The starting design was an antibody Fv set against the large ribosomal subunit protein eL22 of Candida albicans, with loops from both its heavy chain (HC) and light chain (LC) touching the target.

Target sequence: MAPVTSKKSKSVKKFVVDVAAPVENDVFDQESYVKYLVEHVKVDGIVGNLGNDISITAESDNKVVVVVSGNGSFSGKYLKYLTKKYLKKNQIRDWIRFVSVKQNQYKLQFYAVAEDDEEEEDEE

Starting design: VH: QVQLQQSGPRLVRPSQTLSLTCAISGDSVSSRVVAWSWIRQSPSRGLEWLGRTLLFPYWRNDYAVSVKSRITVNPDTSRNQFTLQLNSVTPEDTALYYCARRLLAENAFDIWGQGTLVTVSS VL: QSALTQPASVSGSPGQSITISCTGTSSDVGRLNFVSWYQQHPDKAPKVLLYEVSKRPSGVSSRFSGSKSGNTASLTISGLQAEDQADYHCSSYAGKGIIVFGGGTKLTVL

In silico complex, binder last:
Amino acid sequence: MAPVTSKKSKSVKKFVVDVAAPVENDVFDQESYVKYLVEHVKVDGIVGNLGNDISITAESDNKVVVVVSGNGSFSGKYLKYLTKKYLKKNQIRDWIRFVSVKQNQYKLQFYAVAEDDEEEEDEE
Amino acid sequence: QVQLQQSGPRLVRPSQTLSLTCAISGDSVSSRVVAWSWIRQSPSRGLEWLGRTLLFPYWRNDYAVSVKSRITVNPDTSRNQFTLQLNSVTPEDTALYYCARRLLAENAFDIWGQGTLVTVSS
Amino acid sequence: QSALTQPASVSGSPGQSITISCTGTSSDVGRLNFVSWYQQHPDKAPKVLLYEVSKRPSGVSSRFSGSKSGNTASLTISGLQAEDQADYHCSSYAGKGIIVFGGGTKLTVL
């Protein structure tokens, strides 16, 4: 019998994006966002195929959850990048920003004032 | 120093349209960080949210189910104000009407107009 | 009838603490943390006291605090003072951009 590797127990990372604020205001389509992420995440240089290592789901509390298992290469910075592109595509980037709450936990937030100092010039 | 100044008639006959105006100073009706709202108050029902208008990315409205068939809230960008129209009023629409600014980031009504008591009676 | 349930009245003596409840459903108060509280003195417009359950705007005394458990949000006023005598209202989102209020609570300071 071939050696059974313990590599199956590799780490699992979980990323959460709280989209409650814009969804509750009826200005954000959570399913459209999940679909966008599914279609645009690259796995081994290929978009549109998450395989078994990445799961993206919409949950009942208006949270979008990304679960990455195994050696999957996915970061909060990458999630931020994809989310900003989605907001721009839907013409709501000027109303909604992506903010970190704590490690691997994010939320979509309306700007508090017209001159919010959190606006960044990090578009690539 | 944002202020909301209300105006409009205080007596309206049954079956007519109640029309109120809320003038904004110190802010813009086109602000991307707020929703402009109408709320009424009566002894029997307390505070009752009626509806709102907001620019996101286009003008949008949301209305309470109880008045949805009769209400319109309109922005007026040239006069920096917004209006309430409530059609086919009955004496049950007698109330103290407020306009209010809702900050989207705080999910709260932070600035209120002075209130307009509207009586619906023959 | 109001969508959120509050007691019609509460009372307390100066220096005491009192709590006002706001009970909704799993679809509004119980679902998310978008509860706000308003104080209204006679013949005045409401004034925001708390937002997002427990956050205080600038200028609101730390004697006002908020919490939520299940479908019930609570406003607590500690060190009760005569000027706290007023009506208190809670509010929440109820989905699809709809906002609801409680029926209001009259606080009497004895």
């Amino acid at each position: 019998m071939a050696p059974v590797t313990s590599k199956k127990s590799k780490s699992v990372k979980k990323f959460v994006v709280d989209v409650a604020a814009p969804v509750e205001n009826d200005v954000f389509d959570q399913e459209s966002y999940v679909k966008y992420l599914v279609e645009h995440v690259k796995v081994d240089g290929i978009v549109g195929n998450l395989g078994n290592d990445i799961s993206i789901t919409a949950e009942s509390d208006n949270k979008v959850v990304v679960v990455v298992s195994g050696n999957g290469s996915f970061s909060g910075k990458y999630l931020k990048y994809l989310t900003k592109k989605y907001l721009k595509k839907n013409q709501i980037r000027d109303w909604i920003r992506f903010v970190s709450v704590k490690q691997n936990q994010y939320k979509l937030q309306f700007y508090a004032v017209a001159e919010d100092d959190e606006e960044e010039e990090d578009e690539e | 120093q944002v202020q909301l100044q209300q105006s409009g008639p205080r007596l309206v006959r049954p079956s007519q349209t109640l029309s109120l105006t809320c003038a904004i100073s110190g802010d813009s009706v086109s602000s991307r960080v707020v929703a402009w709202s109408w709320i009424r108050q009566s002894p029997s029902r307390g505070l009752e949210w009626l509806g709102r208008t907001l620019l996101f990315p286009y003008w949008r409205n949301d209305y309470a189910v109880s008045v949805k068939s009769r209400i319109t809230v309109n922005p007026d960008t040239s006069r920096n104000q917004f209006t309430l129209q409530l059609n086919s009023v009955t004496p049950e629409d007698t109330a103290l009407y407020y306009c209010a600014r809702r900050l989207l980031a705080e999910n709260a009504f932070d600035i209120w107009g002075q209130g307009t008591l509207v009586t619906v009676s023959s | 009838q109001s969508a959120l349930t509050q007691p019609a009245s509460v009372s307390g003596s100066p220096g005491q603490s009192i709590t006002i409840s706001c009970t909704g459903t799993s679809s509004d108060v119980g679902r998310l943390n978008f509860v706000s509280w308003y104080q209204q003195h006679p013949d005045k417009a409401p004034k925001v006291l708390l937002y997002e359950v427990s956050k205080r705007p600038s200028g609101v005394s730390s004697r006002f605090s908020g919490s939520k458990s299940g479908n019930t949000a609570s406003l607590t006023i500690s060190g009760l003072q005569a000027e706290d005598q007023a009506d208190y209202h809670c509010s929440s989102y109820a989905g699809k951009g709809i906002i609801v209020f409680g029926g209001g609570t009259k606080l009497t300071v004895l």

All structures were predicted, and each reported effect rests on a computed interface score rather than a measurement. Numbering runs sequentially along each chain, not by an antibody scheme, and residues without an HC or LC label are the target's.

The Fv covered two neighboring patches. On the hydrophobic one, HC F56 nestled among V27, I92, W95, I96 and F110, while HC R32 and HC P57 leaned on W95. On the more polar one, the LC loops gathered around the helix bearing A20, A21, E24 and N25, with HC R52 hydrogen bonding to N25 and HC R60 pairing with the adjacent D26. Each mutant was compared with its parent, the best design at that point.

HC R32E was far inferior to the starting design by the score. The CDR-H1 arginine had hydrogen bonded to the backbone of D94 and lain against W95, which its own backbone also bonded. The mutant could not be placed reliably, so its contacts are unknown. Glutamate probably suffered from being shorter, unable to donate the side-chain hydrogen bond, and negative beside the acidic D94.

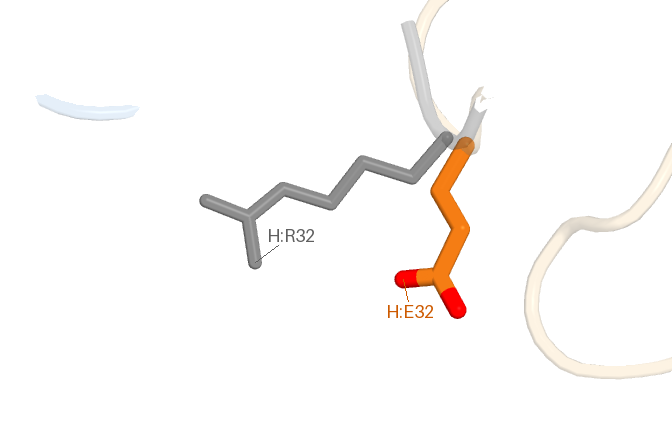
HC R32E, with the old binder laid onto the new pose, shows the old side chain in gray and the new in orange, with no target residue (blue in close-ups) near enough to draw. The close-ups each come from a single predicted structure, whose polar contacts are dashed; the text counts only contacts that most of the models share.

LC G97R, in CDR-L3, also proved inferior by the score. The glycine had shared a backbone-to-backbone hydrogen bond with E24. A positive side chain might seem suited to this acidic stretch, but the prediction gave no dependable arrangement, leaving the cause of the loss unclear.

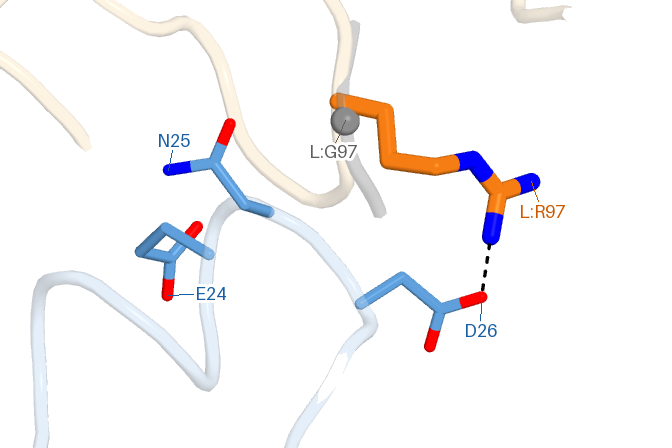
LC G97R is shown with target E24, N25 and D26.

With LC F34L, the design became far inferior by the score. The CDR-L1 phenylalanine had rested on A20, A21 and E24, and the mutant's position on the target was uncertain. Alanines leave a helix face shallow, and a broad ring plausibly covered this one better than a smaller, branched leucine could.

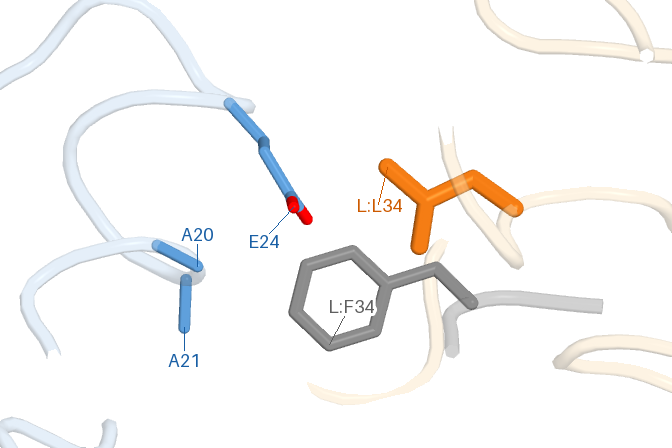
LC F34L appears beside target A20, A21 and E24.

The score put LC R31G far below the parent as well. This CDR-L1 arginine had formed a salt bridge with E24 and a hydrogen bond with N62. No trustworthy complex emerged for the mutant. Glycine could supply neither side-chain interaction, and its flexibility may also have unsettled the loop that carries LC F34.

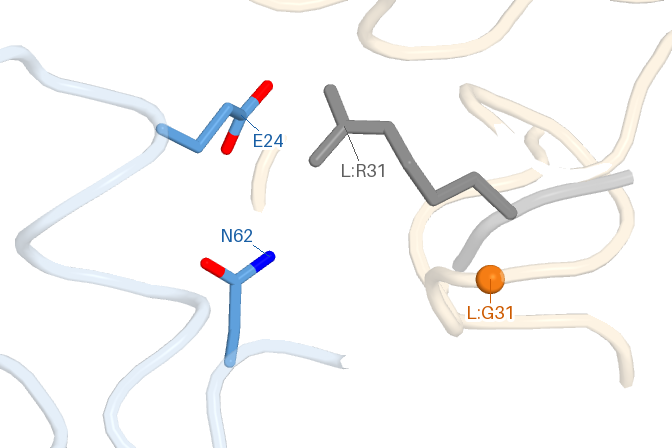
LC R31G is drawn with target E24 and N62.

LC Y93L was far superior by the score and became the parent. The CDR-L3 tyrosine had touched E24 and N25 and hydrogen bonded to the latter, whereas leucine simply lay against N25. Elsewhere, HC R102 gained a hydrogen bond to N25, HC R32 a salt bridge with D94, and HC P57 contact with I92, while LC L32 left A20. The smaller side chain may have let the HC loops settle more favorably, outweighing the lost bond.

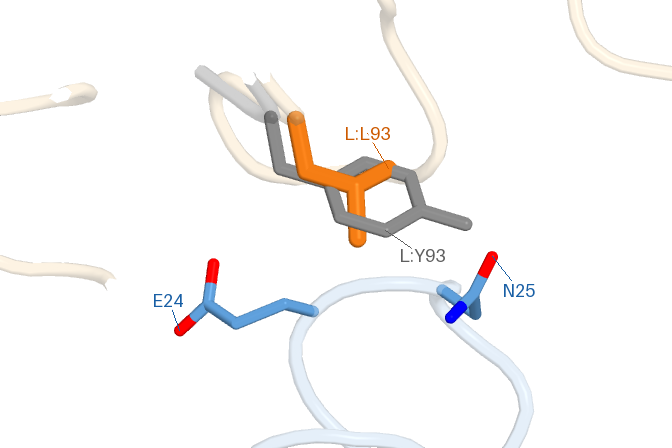
LC Y93L is shown next to target E24 and N25.

On this new parent, LC L32Y left the score about level and was not kept. The CDR-L1 leucine had touched only E24. Tyrosine also reached A20, D61 and N62, hydrogen bonding to N62 and the D61 backbone. However, LC L93 lost its contact with N25, which may have offset the wider footprint.

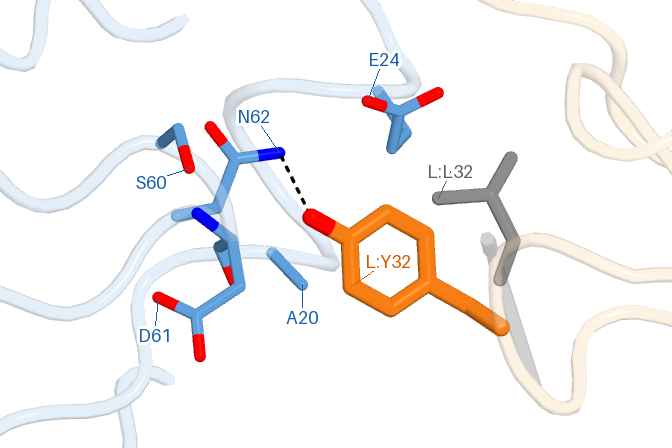
LC L32Y appears among target A20, E24, S60, D61 and N62.

HC V33G came out slightly superior by the score and was carried forward. The CDR-H1 valine had sat against Y111 and V113, while glycine only grazed W95 and V113. Reduced contact does not explain a gain, although glycine might have eased the loop's fit.

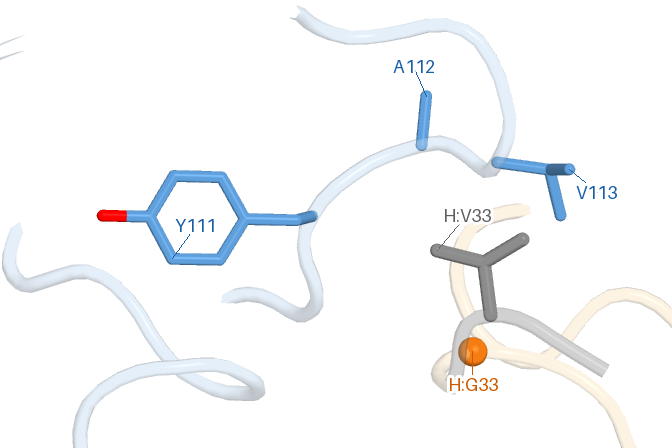
HC V33G is drawn with target Y111, A112 and V113.

LC G95I was comparable to the parent by the score, so glycine stayed. Its backbone hydrogen bond from CDR-L3 to E24 gave way to a glancing isoleucine contact. HC R60 and HC R101 gained salt bridges with D26 and E115, respectively, and HC Y58 settled against Q91. The hydrogen bonds from HC R102 to N25 and LC R31 to N62 disappeared, suggesting a roughly even trade.

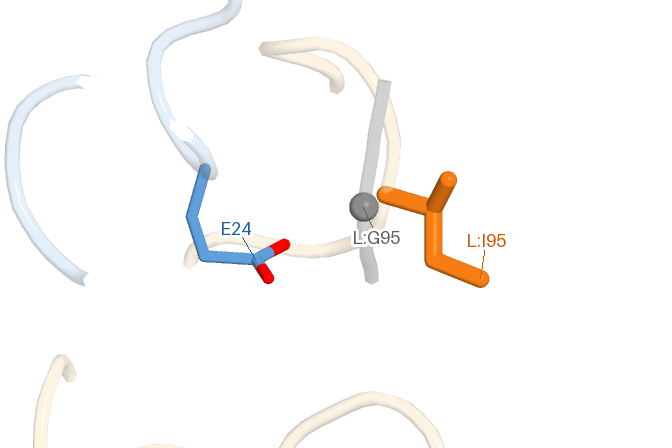
LC G95I is shown beside target E24.

The replacement HC A35V proved slightly superior by the score and joined the parent. Neither residue at this CDR-H1 position made lasting contact with the target, yet HC R60 gained a salt bridge with D26 and HC L104 came against N25. The effect was presumably indirect, perhaps through the larger valine adjusting how the loops were supported.

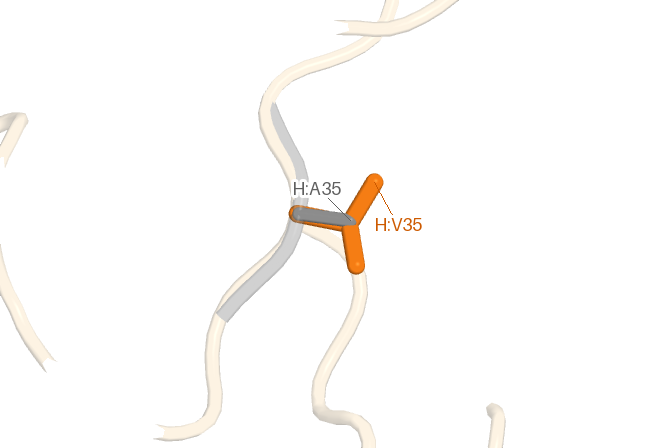
HC A35V is shown with no target residue close enough to draw.

HC L55Y made no appreciable difference to the score and was set aside. The backbone hydrogen bond from CDR-H2 to W95 survived, and the new ring added contact with that tryptophan. HC R32 also bonded to the D116 backbone, and LC R31 met D61. Possibly cancelling these gains, HC Y58 lost its bond to Q91, HC R60 its salt bridge with D26, and HC L103 its contact with V113.

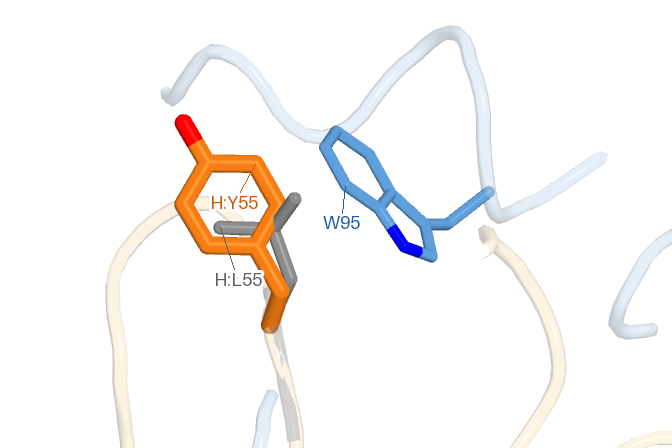
HC L55Y appears with target W95.

By the score, HC R102Y was on a par with the parent, which was retained. The CDR-H3 arginine had hydrogen bonded to N25, which tyrosine merely brushed, and HC L103 parted from V113. HC N107 picked up a hydrogen bond to N25, so another residue in the loop may have compensated.

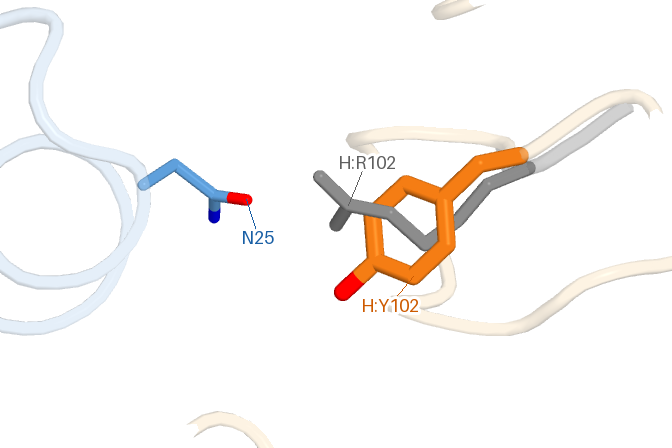
HC R102Y is drawn beside target N25.

LC G97K scored about the same as the parent and was not adopted. Lysine preserved the backbone bond with E24 and lay against D26, forming a salt bridge. LC K96 also met D26, HC N107 bonded to N25 and HC R32 paired with D117, while LC R31 lost its bond to N62. The added contacts brought no clear benefit, but glycine was evidently not required here. Arginine's earlier loss could reflect either the side chain or the different parent.

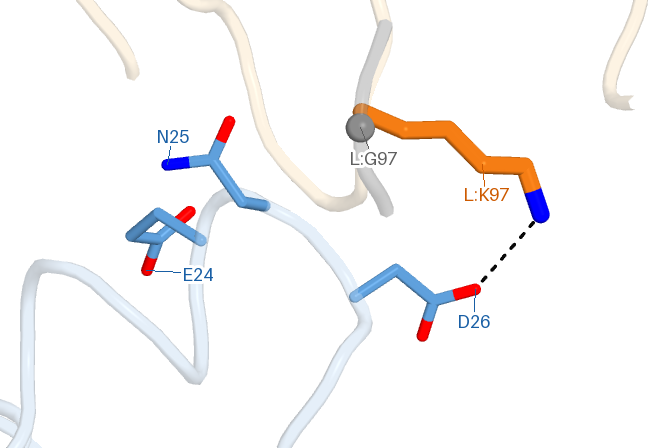
LC G97K is shown with target E24, N25 and D26.

LC R31S likewise left the score essentially unchanged, and arginine was kept. Serine had no persistent contact with the target, giving up the interactions with E24 and N62. LC L32 also withdrew from E24, and HC L103 from V113. The large loss with glycine may therefore have come from loop flexibility, or from the starting design depending more on this arginine.

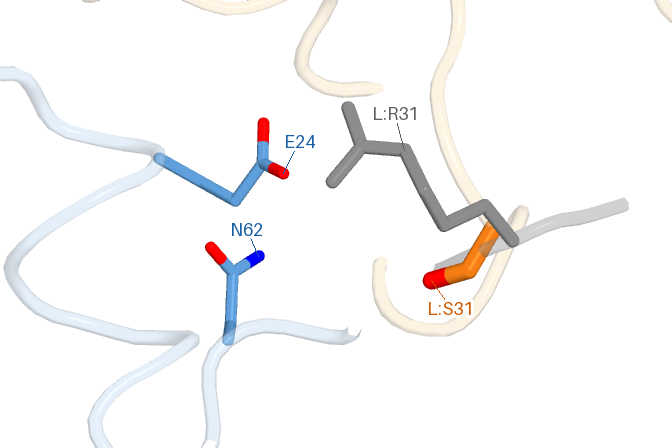
LC R31S appears alongside target E24 and N62.

HC F56Y was inferior by the score and was dropped. The CDR-H2 ring still touched V27, I92, W95 and I96 and gained a hydrogen bond to the V27 backbone, but it lost F110. HC P57 left I92 and LC R31 lost its bond to N62, although HC R32 gained a salt bridge with D117. Accommodating a polar hydroxyl probably shifted the ring within its hydrophobic site.

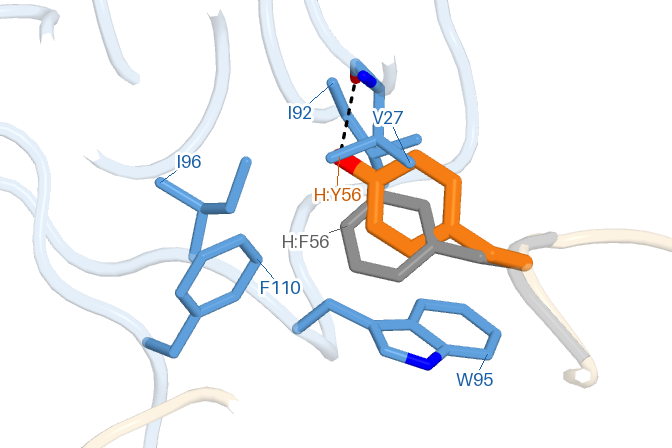
HC F56Y is drawn among target V27, I92, W95, I96 and F110.

The best design overall was LC Y93L + HC V33G + HC A35V, far superior to the start by the score and with a confidently predicted interface.

Final design: VH: QVQLQQSGPRLVRPSQTLSLTCAISGDSVSSRGVVWSWIRQSPSRGLEWLGRTLLFPYWRNDYAVSVKSRITVNPDTSRNQFTLQLNSVTPEDTALYYCARRLLAENAFDIWGQGTLVTVSS VL: QSALTQPASVSGSPGQSITISCTGTSSDVGRLNFVSWYQQHPDKAPKVLLYEVSKRPSGVSSRFSGSKSGNTASLTISGLQAEDQADYHCSSLAGKGIIVFGGGTKLTVL

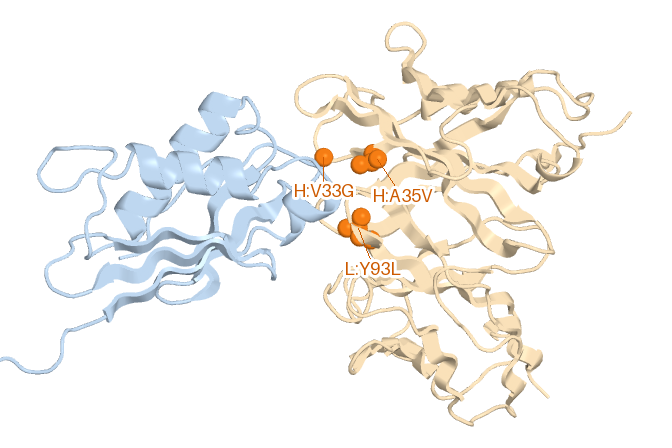
The whole final complex shows the target in pale blue and the binder in pale orange, with side chains that differ from the start as orange spheres.

The predictions favored a binder that covered both patches. On the hydrophobic side, that meant phenylalanine at HC 56, flanked by HC P57, with arginine at HC 32 against D94 and W95 and nonpolar CDR-H3 residues along F110, A112 and V113. On the helix side, it meant an aromatic ring at LC 34 over A20 and A21, leucine rather than tyrosine at LC 93, and HC arginines reaching N25 and D26, though the one at HC 102 was replaceable. Glycine at HC 33 and valine at HC 35 each helped slightly.

The predictions disfavored an acid at HC 32, a hydroxyl on the HC 56 ring and leucine at LC 34. Glycine at LC 31 and arginine at LC 97 hurt the starting design, although serine and lysine, respectively, were tolerated on a later parent. Larger side chains that added contacts at LC 32, HC 55 or LC 97 brought no clear gain in predicted binding.